The binder covered a patch of short strands and adjoining loops on a cupin type-2 domain-containing protein from Pseudomonadota, a surface where hydrophobic side chains lay among polar and charged ones. The target sequence may represent a single domain of that protein.

Target: MSQKTAGQSPPIHRAGANTQRSPEGIASALFWVEMLVESREDGGLTAMRCTLEPGTMTQWHTHPHGQILYVLSGVGLTERDGEAAEELRAGDCVTFAPDERHRHGATLHSTFAYISIQAVLGGSAVTWLED

Starting design, a helical minibinder of 94 residues: DRTAPPEDRKYMKETLEEFVKVLKNPKRTPKEAKKQALKLALIIAYLGVAPEKNRDLFMEMKKVLKKLRKKEKSPEGKKLIERLIKEVEKYLKN

The two are predicted to dock like this:
């Protein structure tokens, strides 16, 4: 029985592969998540493509090493804790600082799709907040 | 003109009413309450792009939420309502 896969270059992720529903409880509705890059190592990058249906808002969350969020299509809303919400449109890029509390959603009249990139610490790249 | 159109205003009022209905339902789960609170939070953020044009809606939301808070008995329900009031007040501070 072989388990030696270490040292292999990751394959090309083709568009649409591994698209799944989001976990329950992290947004006002389930949304689509496509894992583009996965890692469990500290400092390892993760990347995902997410698509929120109109009117969907995530819970507050943080990323231990921050996050890059690049908008692919539609119109979104992003909030940093304590600040007014801002609209995001295709081509916009938002960066969140390590442990910065934020959330995002799709406006009432548009889907919102983006790529997010965040690094792992302690086995996870995200902390979902209760409040 | 940045005033929310009649359809969006109706949707806001219906969403606010649905949140109130969920909070008053004795069989609600915490997950259902959080889900409805997030739906309302999205609407508050959406209207907050042009807060001056939607001040009447924010005032209405604040009034309804404060009344609901007074009647809410659970600590978790009170916390959800208080956070929504804070979000509305963020856009009314002028």

Every structure here was modelled, and every verdict on binding is a prediction from the modelled interface, with nothing measured. Each mutant was made from, and compared with, the working design, meaning the best one up to that point.

## Mutant 1: Leu38 and Arg83

With Leu38→Thr and Arg83→His built into the binder, the target was predicted to find it a far looser partner. Leu38, on helix 2, had packed against the target's Ala27, Ser28 and Gln59, while Arg83, on helix 4, had rested on the target's Asp131. The mutant could not be placed reliably. Shortening both side chains may have removed too much contact surface, but their shares could not be separated.

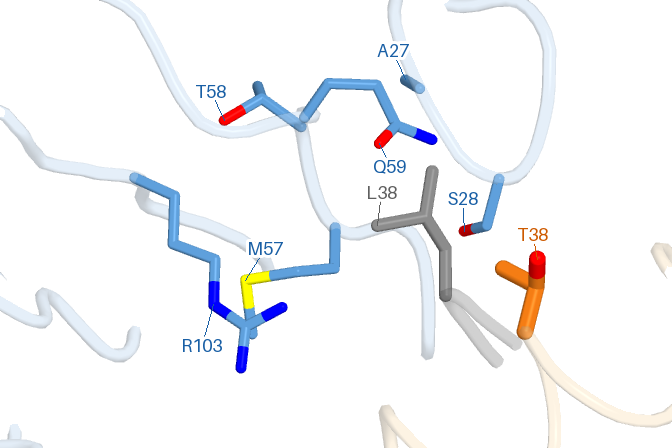
Leu38→Thr near the target's Ala27, Ser28 and Gln59, with the old side chain gray, the new one orange and target residues blue. In every panel, a dashed line is a polar contact in that particular model; some don't hold up in repeat predictions, and the text doesn't count them.

## Mutant 2: Lys39 and Lys79

The variant carrying Lys39→Gly and Lys79→Asp was computed to bind much less tightly than the working design. These lysines had only grazed the target, at Ser28 and Asp131 respectively, so lost contacts hardly explained why no convincing complex emerged. Glycine may have destabilized helix 2, or the new aspartate may have repelled the target's Asp131.

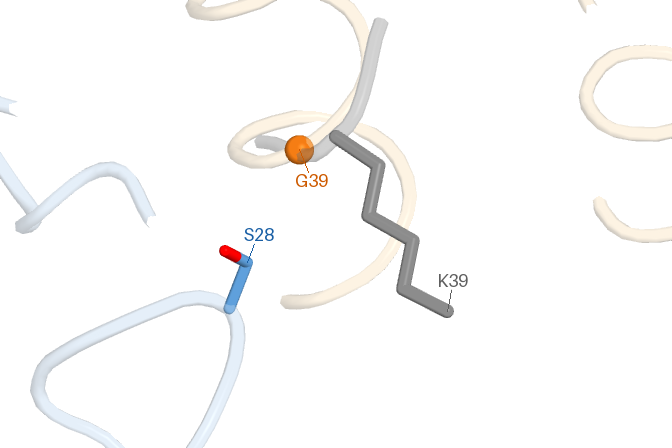
Lys39→Gly beside the target's Ser28, with the variant laid onto the earlier design's pose.

## Mutant 3: Asp8

Relative to the working design, Asp8→Glu weakened the predicted association. Both side chains, projecting from helix 1, hydrogen-bonded to the target's His109 and packed against it. The contacts therefore gave no explanation, although a longer, more flexible side chain may pay more to hold the same bond.

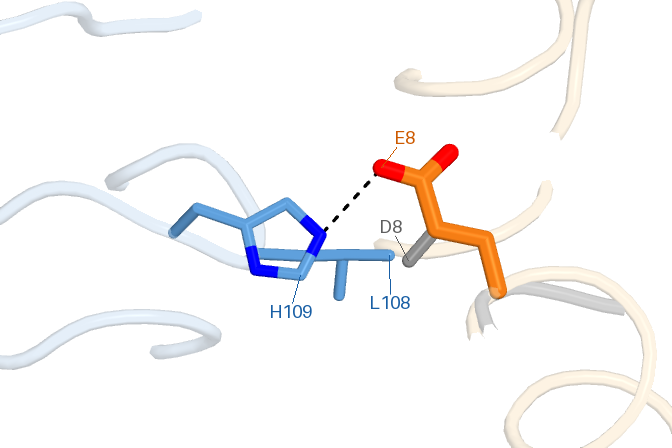
Asp8→Glu with the target's Leu108 and His109.

## Mutant 4: Tyr11 and Gly48

For Tyr11→Val with Gly48→Ala, predicted binding fell sharply. Tyr11 on helix 1 had lain against the target's Leu108, whereas Gly48 on helix 2 had made no lasting contact. The mutant's position on the target was uncertain. Valine may have been too short to cover that leucine, though the added methyl group at 48 could also have disturbed the binder.

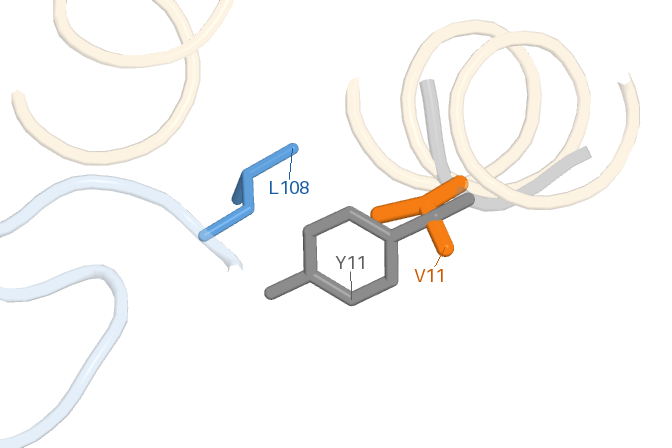
Tyr11→Val next to the target's Leu108.

## Mutant 5: Lys31 and Glu87

Given Lys31→Ala and Glu87→Asp, the binder was expected to be a tighter partner for the target. Alanine gave up a salt bridge from helix 2 to the target's Glu24, which was apparently dispensable. On helix 4, Asp87 kept the salt bridge to the target's Arg103 and remained near the like charge of the target's Glu79. The shorter acid may have fitted better between them, but neither substitution was tested alone. Both were carried into the working design.

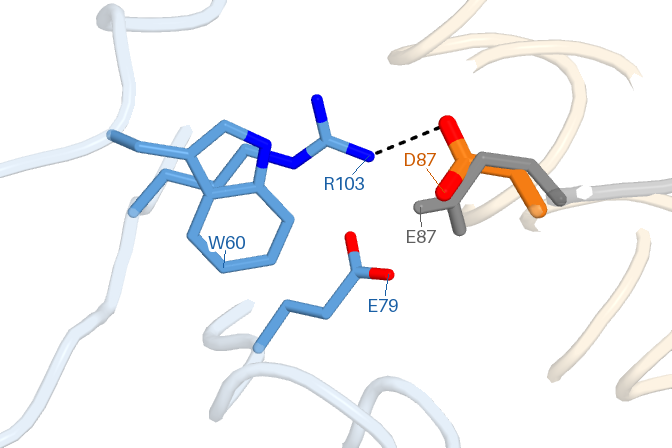
The binder's Glu87→Asp among the target's Trp60, Glu79 and Arg103.

## Mutant 6: Asp8 and Tyr46

The complex with the Asp8→Gln, Tyr46→Phe variant was predicted to be far weaker than that of the working design. Asp8 had hydrogen-bonded to the target's His109, and Tyr46 on helix 2 had packed on the target's Leu77, Thr107 and Leu108. Modelling found no dependable arrangement for the mutant. It kept the aromatic ring but lost a hydroxyl and a charge, suggesting that one or both polar features mattered.

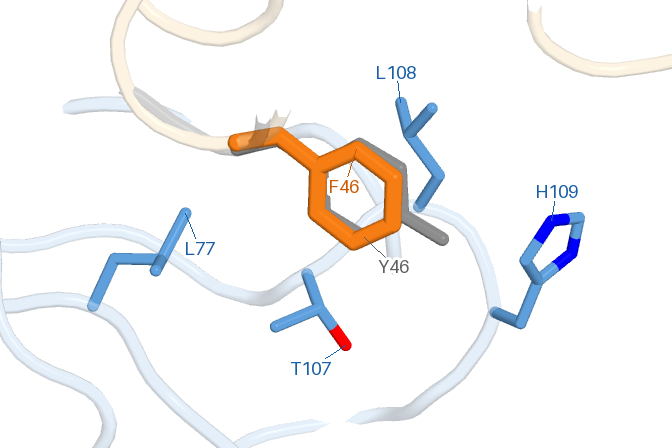
Tyr46→Phe with the target's Leu77, Thr107, Leu108 and His109.

## Mutant 7: Ala45

Compared with the working design, Ala45→Leu greatly weakened the modelled association. The alanine on helix 2 had lightly touched the target's Met57, Leu77, Glu79 and Ala85. In the mutant the binder shifted, its new leucine met the target's Gln67 and Ile68, and its Leu42 lost contact with the target's Leu108. The original site probably had too little room to take leucine comfortably.

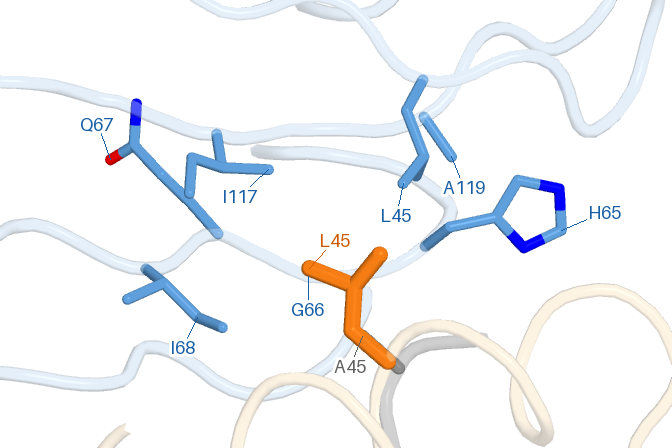
Ala45→Leu near the target's Gln67 and Ile68, with the old binder laid onto the new pose.

## Mutant 8: Lys39

With Lys39→His, predicted binding went down. Lysine had brushed the target's Ser28, and histidine brushed both that residue and the target's Gly55. Such faint contacts did not account for the decline. Lysine's positive charge or its greater preference for helices may have helped, which would also fit the earlier glycine mutant.

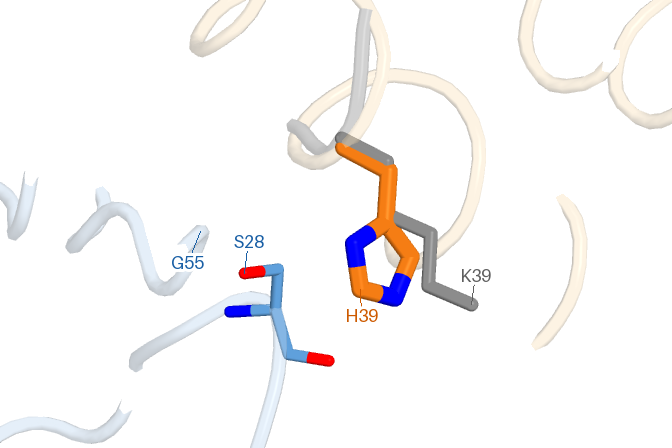
Lys39→His beside the target's Ser28 and Gly55.

## Mutant 9: Lys34 and Tyr91

Introducing Lys34→Arg and Tyr91→Ser made the binder a much looser partner in the prediction. Lys34 on helix 2 had packed on and hydrogen-bonded to the target's Gln59. Tyr91 on helix 4 had covered the target's Ala84 and bonded to the backbone of neighbouring Ala85. No trustworthy pose remained. Serine could hardly match tyrosine's reach, although the bulkier arginine may also have contributed.

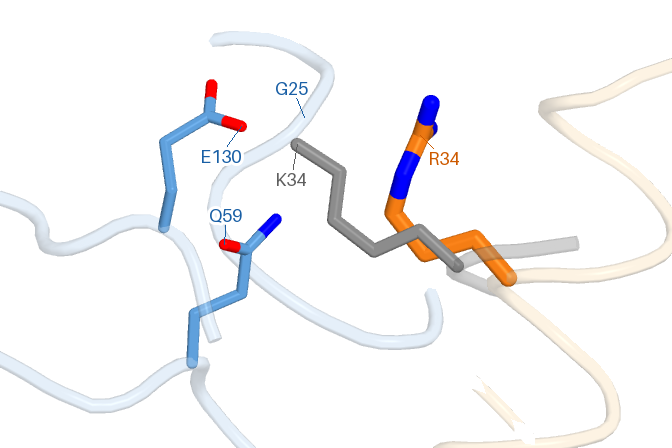
Lys34→Arg with the target's Gly25, Gln59 and Glu130.

## Mutant 10: Ala45 and Lys90

The Ala45→Leu, Lys90→Arg variant was computed to bind far less tightly than the working design. This time the leucine packed on the target's Met57, Glu79 and Ala85. On helix 4, Arg90 retained lysine's salt bridge to the target's Glu79, but lost its contacts with the target's Glu83 and approached the positive Arg103 there. The binder's Arg83 also lost a salt bridge to the target's Asp81. New contacts elsewhere did not compensate, and leucine alone had already been costly, so arginine's share was unclear.

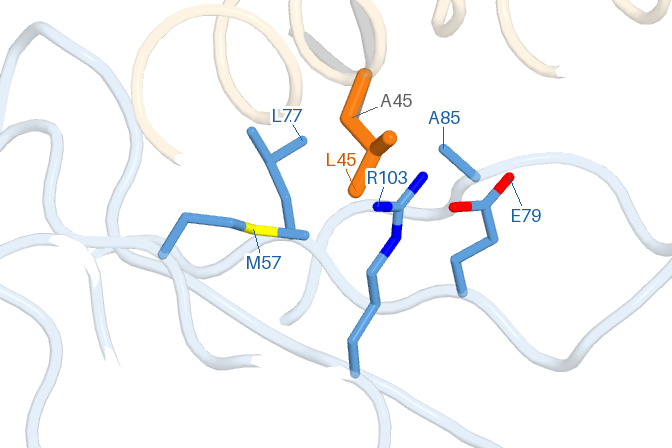
Ala45→Leu among the target's Met57, Leu77, Glu79, Ala85 and Arg103.

## Mutant 11: Ile43 and Asp87

Against the working design, Ile43→Glu with Asp87→Phe severely weakened the predicted association. Ile43 on helix 2 had sat at the fringe of the target's Leu108, and Asp87 had paired with the target's Arg103. The mutant did not settle into a credible complex. Placing a charge beside a leucine and a hydrophobic ring between charged residues plausibly mismatched both sites.

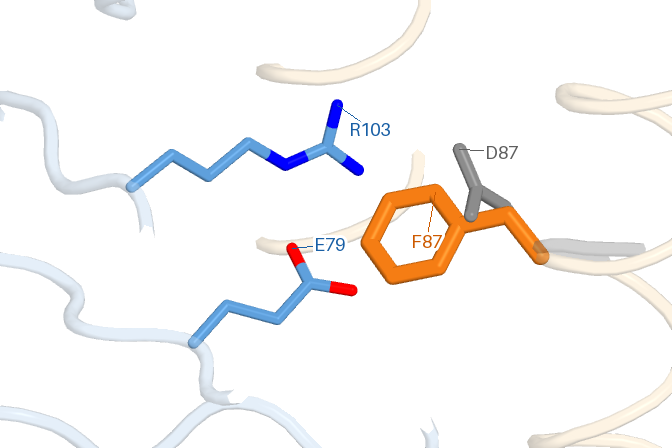
Asp87→Phe near the target's Glu79 and Arg103, with the variant laid onto the earlier design's pose.

## Mutant 12: Ala41 and Asp87

For Ala41→Ile with Asp87→Asn, computed binding dropped steeply. On helix 2, isoleucine packed on the target's Met57 and Arg103, which alanine had scarcely reached. Asn87 escaped the repulsion from the target's Glu79 but held that arginine by only a hydrogen bond, and the binder's Arg83 lost its salt bridge to the target's Asp81. Crowding, lost charge pairing or both could have been responsible.

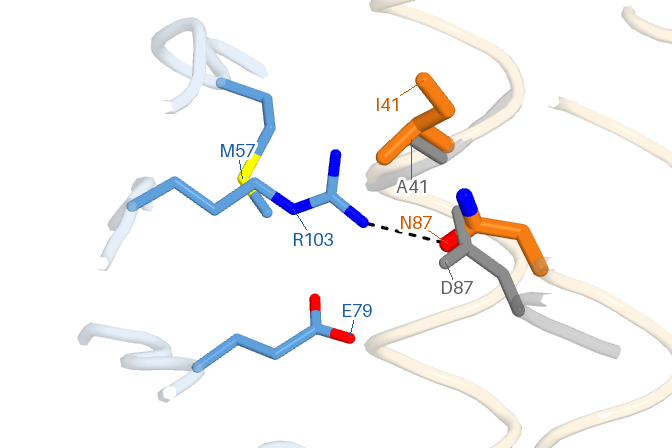
Asp87→Asn and Ala41→Ile with the target's Met57, Glu79 and Arg103.

## Mutant 13: Lys35 and Tyr46

With Lys35→Tyr and Tyr46→Val, the target was expected to find the binder a far looser partner. Lys35 on helix 2 had leaned on the target's Ser28, and Tyr46 had spanned the target's Leu77, Thr107 and Leu108. The modelling left the mutant's placement unresolved. Valine probably could not cover that patch, but the new ring at 35 remained a possible cause too.

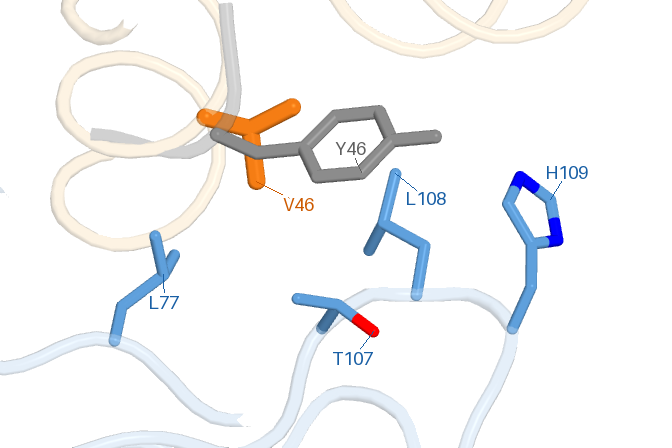
Tyr46→Val with the target's Leu77, Thr107, Leu108 and His109.

## Mutant 14: Val49

The Val49→Met variant was predicted to bind about as tightly as the working design. Valine, at the end of helix 2, had packed on the target's Glu87, and methionine extended this to the target's Ala85 and Glu86. The extra packing brought no evident benefit, perhaps because it meant ordering a flexible side chain against a largely polar surface. Valine was retained.

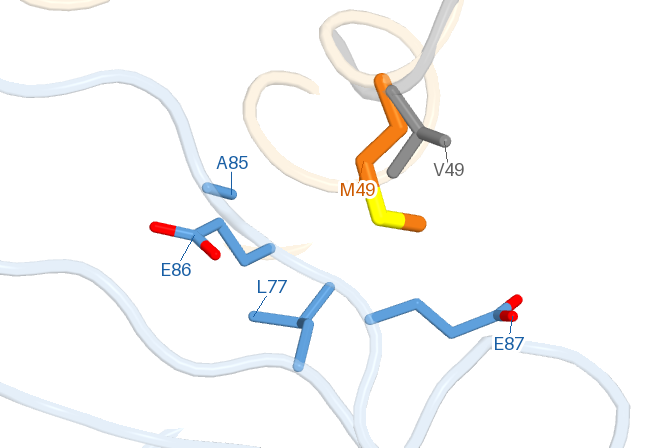
Val49→Met with the target's Leu77, Ala85, Glu86 and Glu87.

## Mutant 15: Pro5

Relative to the working design, Pro5→Ser strengthened the predicted association. Neither residue, in the binder's N-terminal loop, made steady contact with the target, and the binder's Asp8 actually lost its packing on the target's His109. The contacts did not explain the gain, though replacing proline may have freed the loop to settle differently. Ser5 joined the working design.

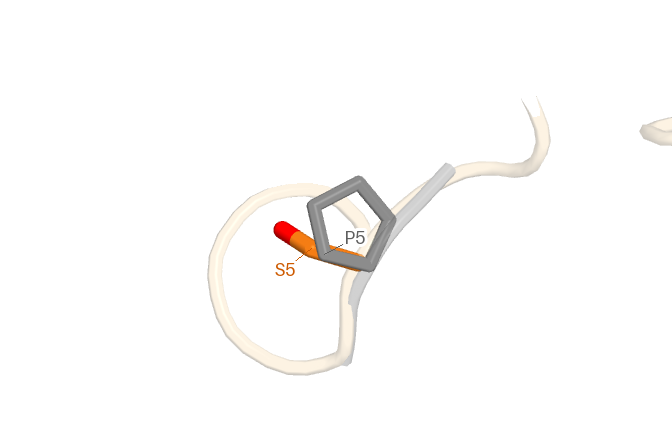
Pro5→Ser, with no target residue close enough to be drawn.

## Mutant 16: Leu42 and Ala50

With Leu42→Asn and Ala50→Ser, predicted binding stayed about level. Leu42 on helix 2 had packed on the target's Gly55, Met57 and Leu108. Asparagine lost the leucine contact but hydrogen-bonded to the target backbone at Gly55, Thr56 and Ala106, apparently an even trade. The binder's Tyr46 exchanged packing on the target's Leu77 for His109, while loop position 50 stayed off the interface. Neither substitution was kept.

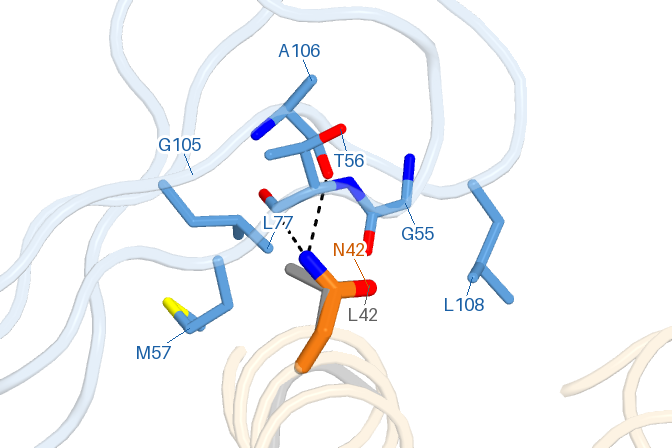
Leu42→Asn among the target's Gly55, Thr56, Met57, Ala106 and Leu108.

## Mutant 17: Leu42 and Lys90

Once Leu42→Val and Lys90→Asn were introduced, the binder was predicted to be a much looser partner. Valine kept the packing on the target's Gly55 and Met57 but lost Leu108, with no side-chain hydrogen bonds to offer in return. Asn90 merely skimmed the target's Gly82, giving up lysine's salt bridge to the target's Glu79 and its hold on Glu83. Either loss could have mattered.

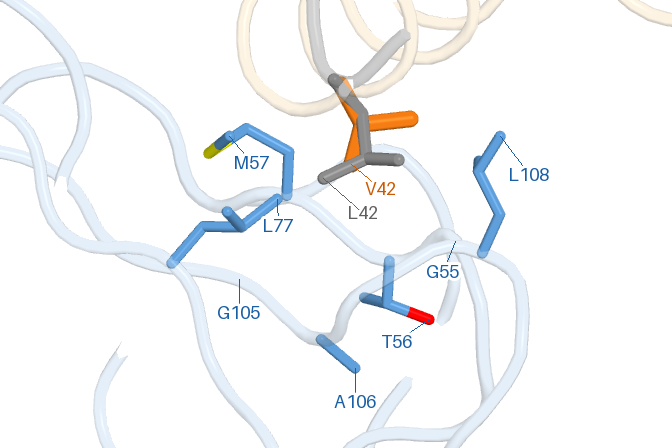
Leu42→Val near the target's Gly55, Met57 and Leu108.

## Mutant 18: Lys34 and Ile43

The complex with the Lys34→Glu, Ile43→Met variant was computed to be weaker than that of the working design. Glu34 kept the contacts with the target's Gln59 but forfeited lysine's salt bridge to the target's Glu130. Met43 packed more fully on the target's Leu108, while the binder's Arg83 left the target's Trp60 and Asp81 for Asp131. The lost charge pairs may have outweighed the new packing.

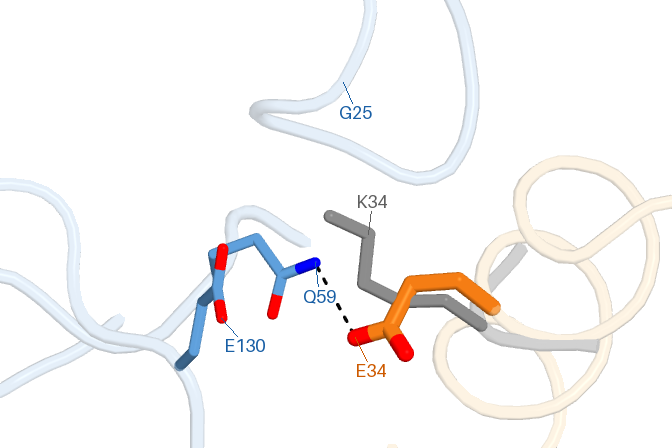
Lys34→Glu with the target's Gly25, Gln59 and Glu130.

## Mutant 19: Leu42

Compared with the working design, Leu42→Asn on its own left the predicted association essentially unaltered. Asparagine again packed on the target's Gly55 and Met57 and bonded to its backbone at Thr56 and Ala106, and the binder's Tyr46 again traded the target's Leu77 for His109. This supported the idea that backbone hydrogen bonds could offset the lost packing on the target's Leu108. Leucine stayed.

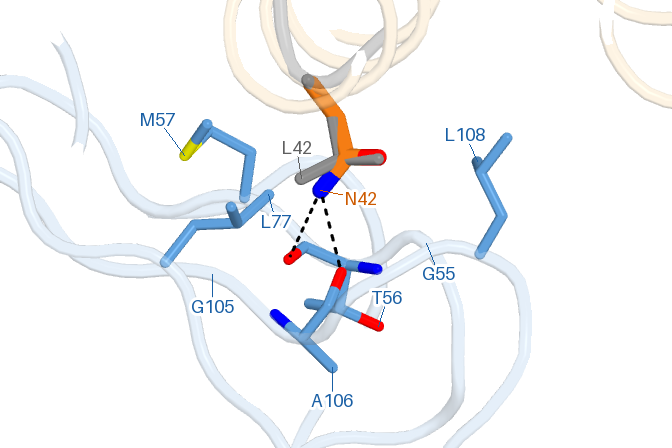
Leu42→Asn with the target's Gly55, Thr56, Met57, Ala106 and Leu108.

## What the target wants from a binder

The best design overall was mutant 15, which carried Pro5→Ser, Lys31→Ala and Glu87→Asp. Its interface was modelled with confidence, and it was predicted to bind more tightly than the starting design.

Final design: DRTASPEDRKYMKETLEEFVKVLKNPKRTPAEAKKQALKLALIIAYLGVAPEKNRDLFMEMKKVLKKLRKKEKSPEGKKLIERLIKDVEKYLKN

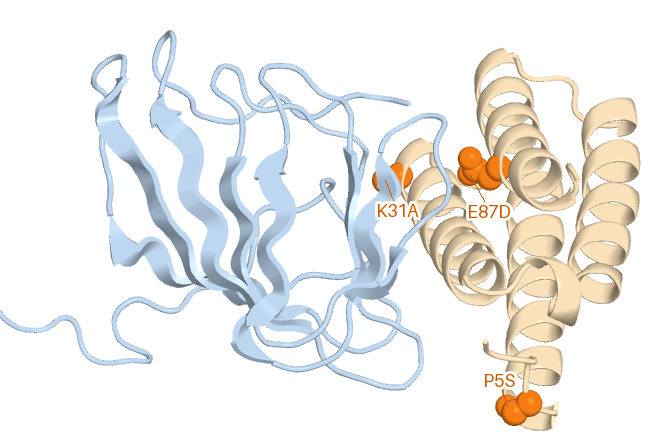
The whole final complex, with the target pale blue, the binder pale orange and the side chains that differ from the start as orange spheres.

The predictions favored a packed centre, with the binder's Leu38 against the target's Ala27, Ser28 and Gln59, and the binder's Tyr11, Leu42 and Tyr46 around the target's Leu108. Binder position 42 accepted either leucine or an asparagine that bonded to the target backbone, and position 49 took valine or methionine. Facing the target's His109, aspartate was preferred to glutamate at binder position 8, and Tyr46 supplied another hydrogen bond.

Around that centre they favored complementary charges: the binder's Lys34, Arg83, Asp87 and Lys90 paired with the target's Glu130, Asp81, Arg103 and Glu79, respectively. The binder's Arg2 also reached the target's Glu87 in the final model, and its Tyr91 lay on the target's Ala84. Most of these positions were changed only in pairs, and Arg2 not at all, so their individual importance remained an inference.

The clearest things to avoid, on these predictions, were leucine in place of the small Ala45, histidine in place of Lys39, and lengthening Asp8. Mutants that shrank the binder's interface tyrosines or removed the charge at its positions 87 or 90 also fared poorly, always alongside a second substitution. Added packing was no guarantee of tighter predicted binding, and the models favored keeping side chains matched in size and charge to the surface beneath them.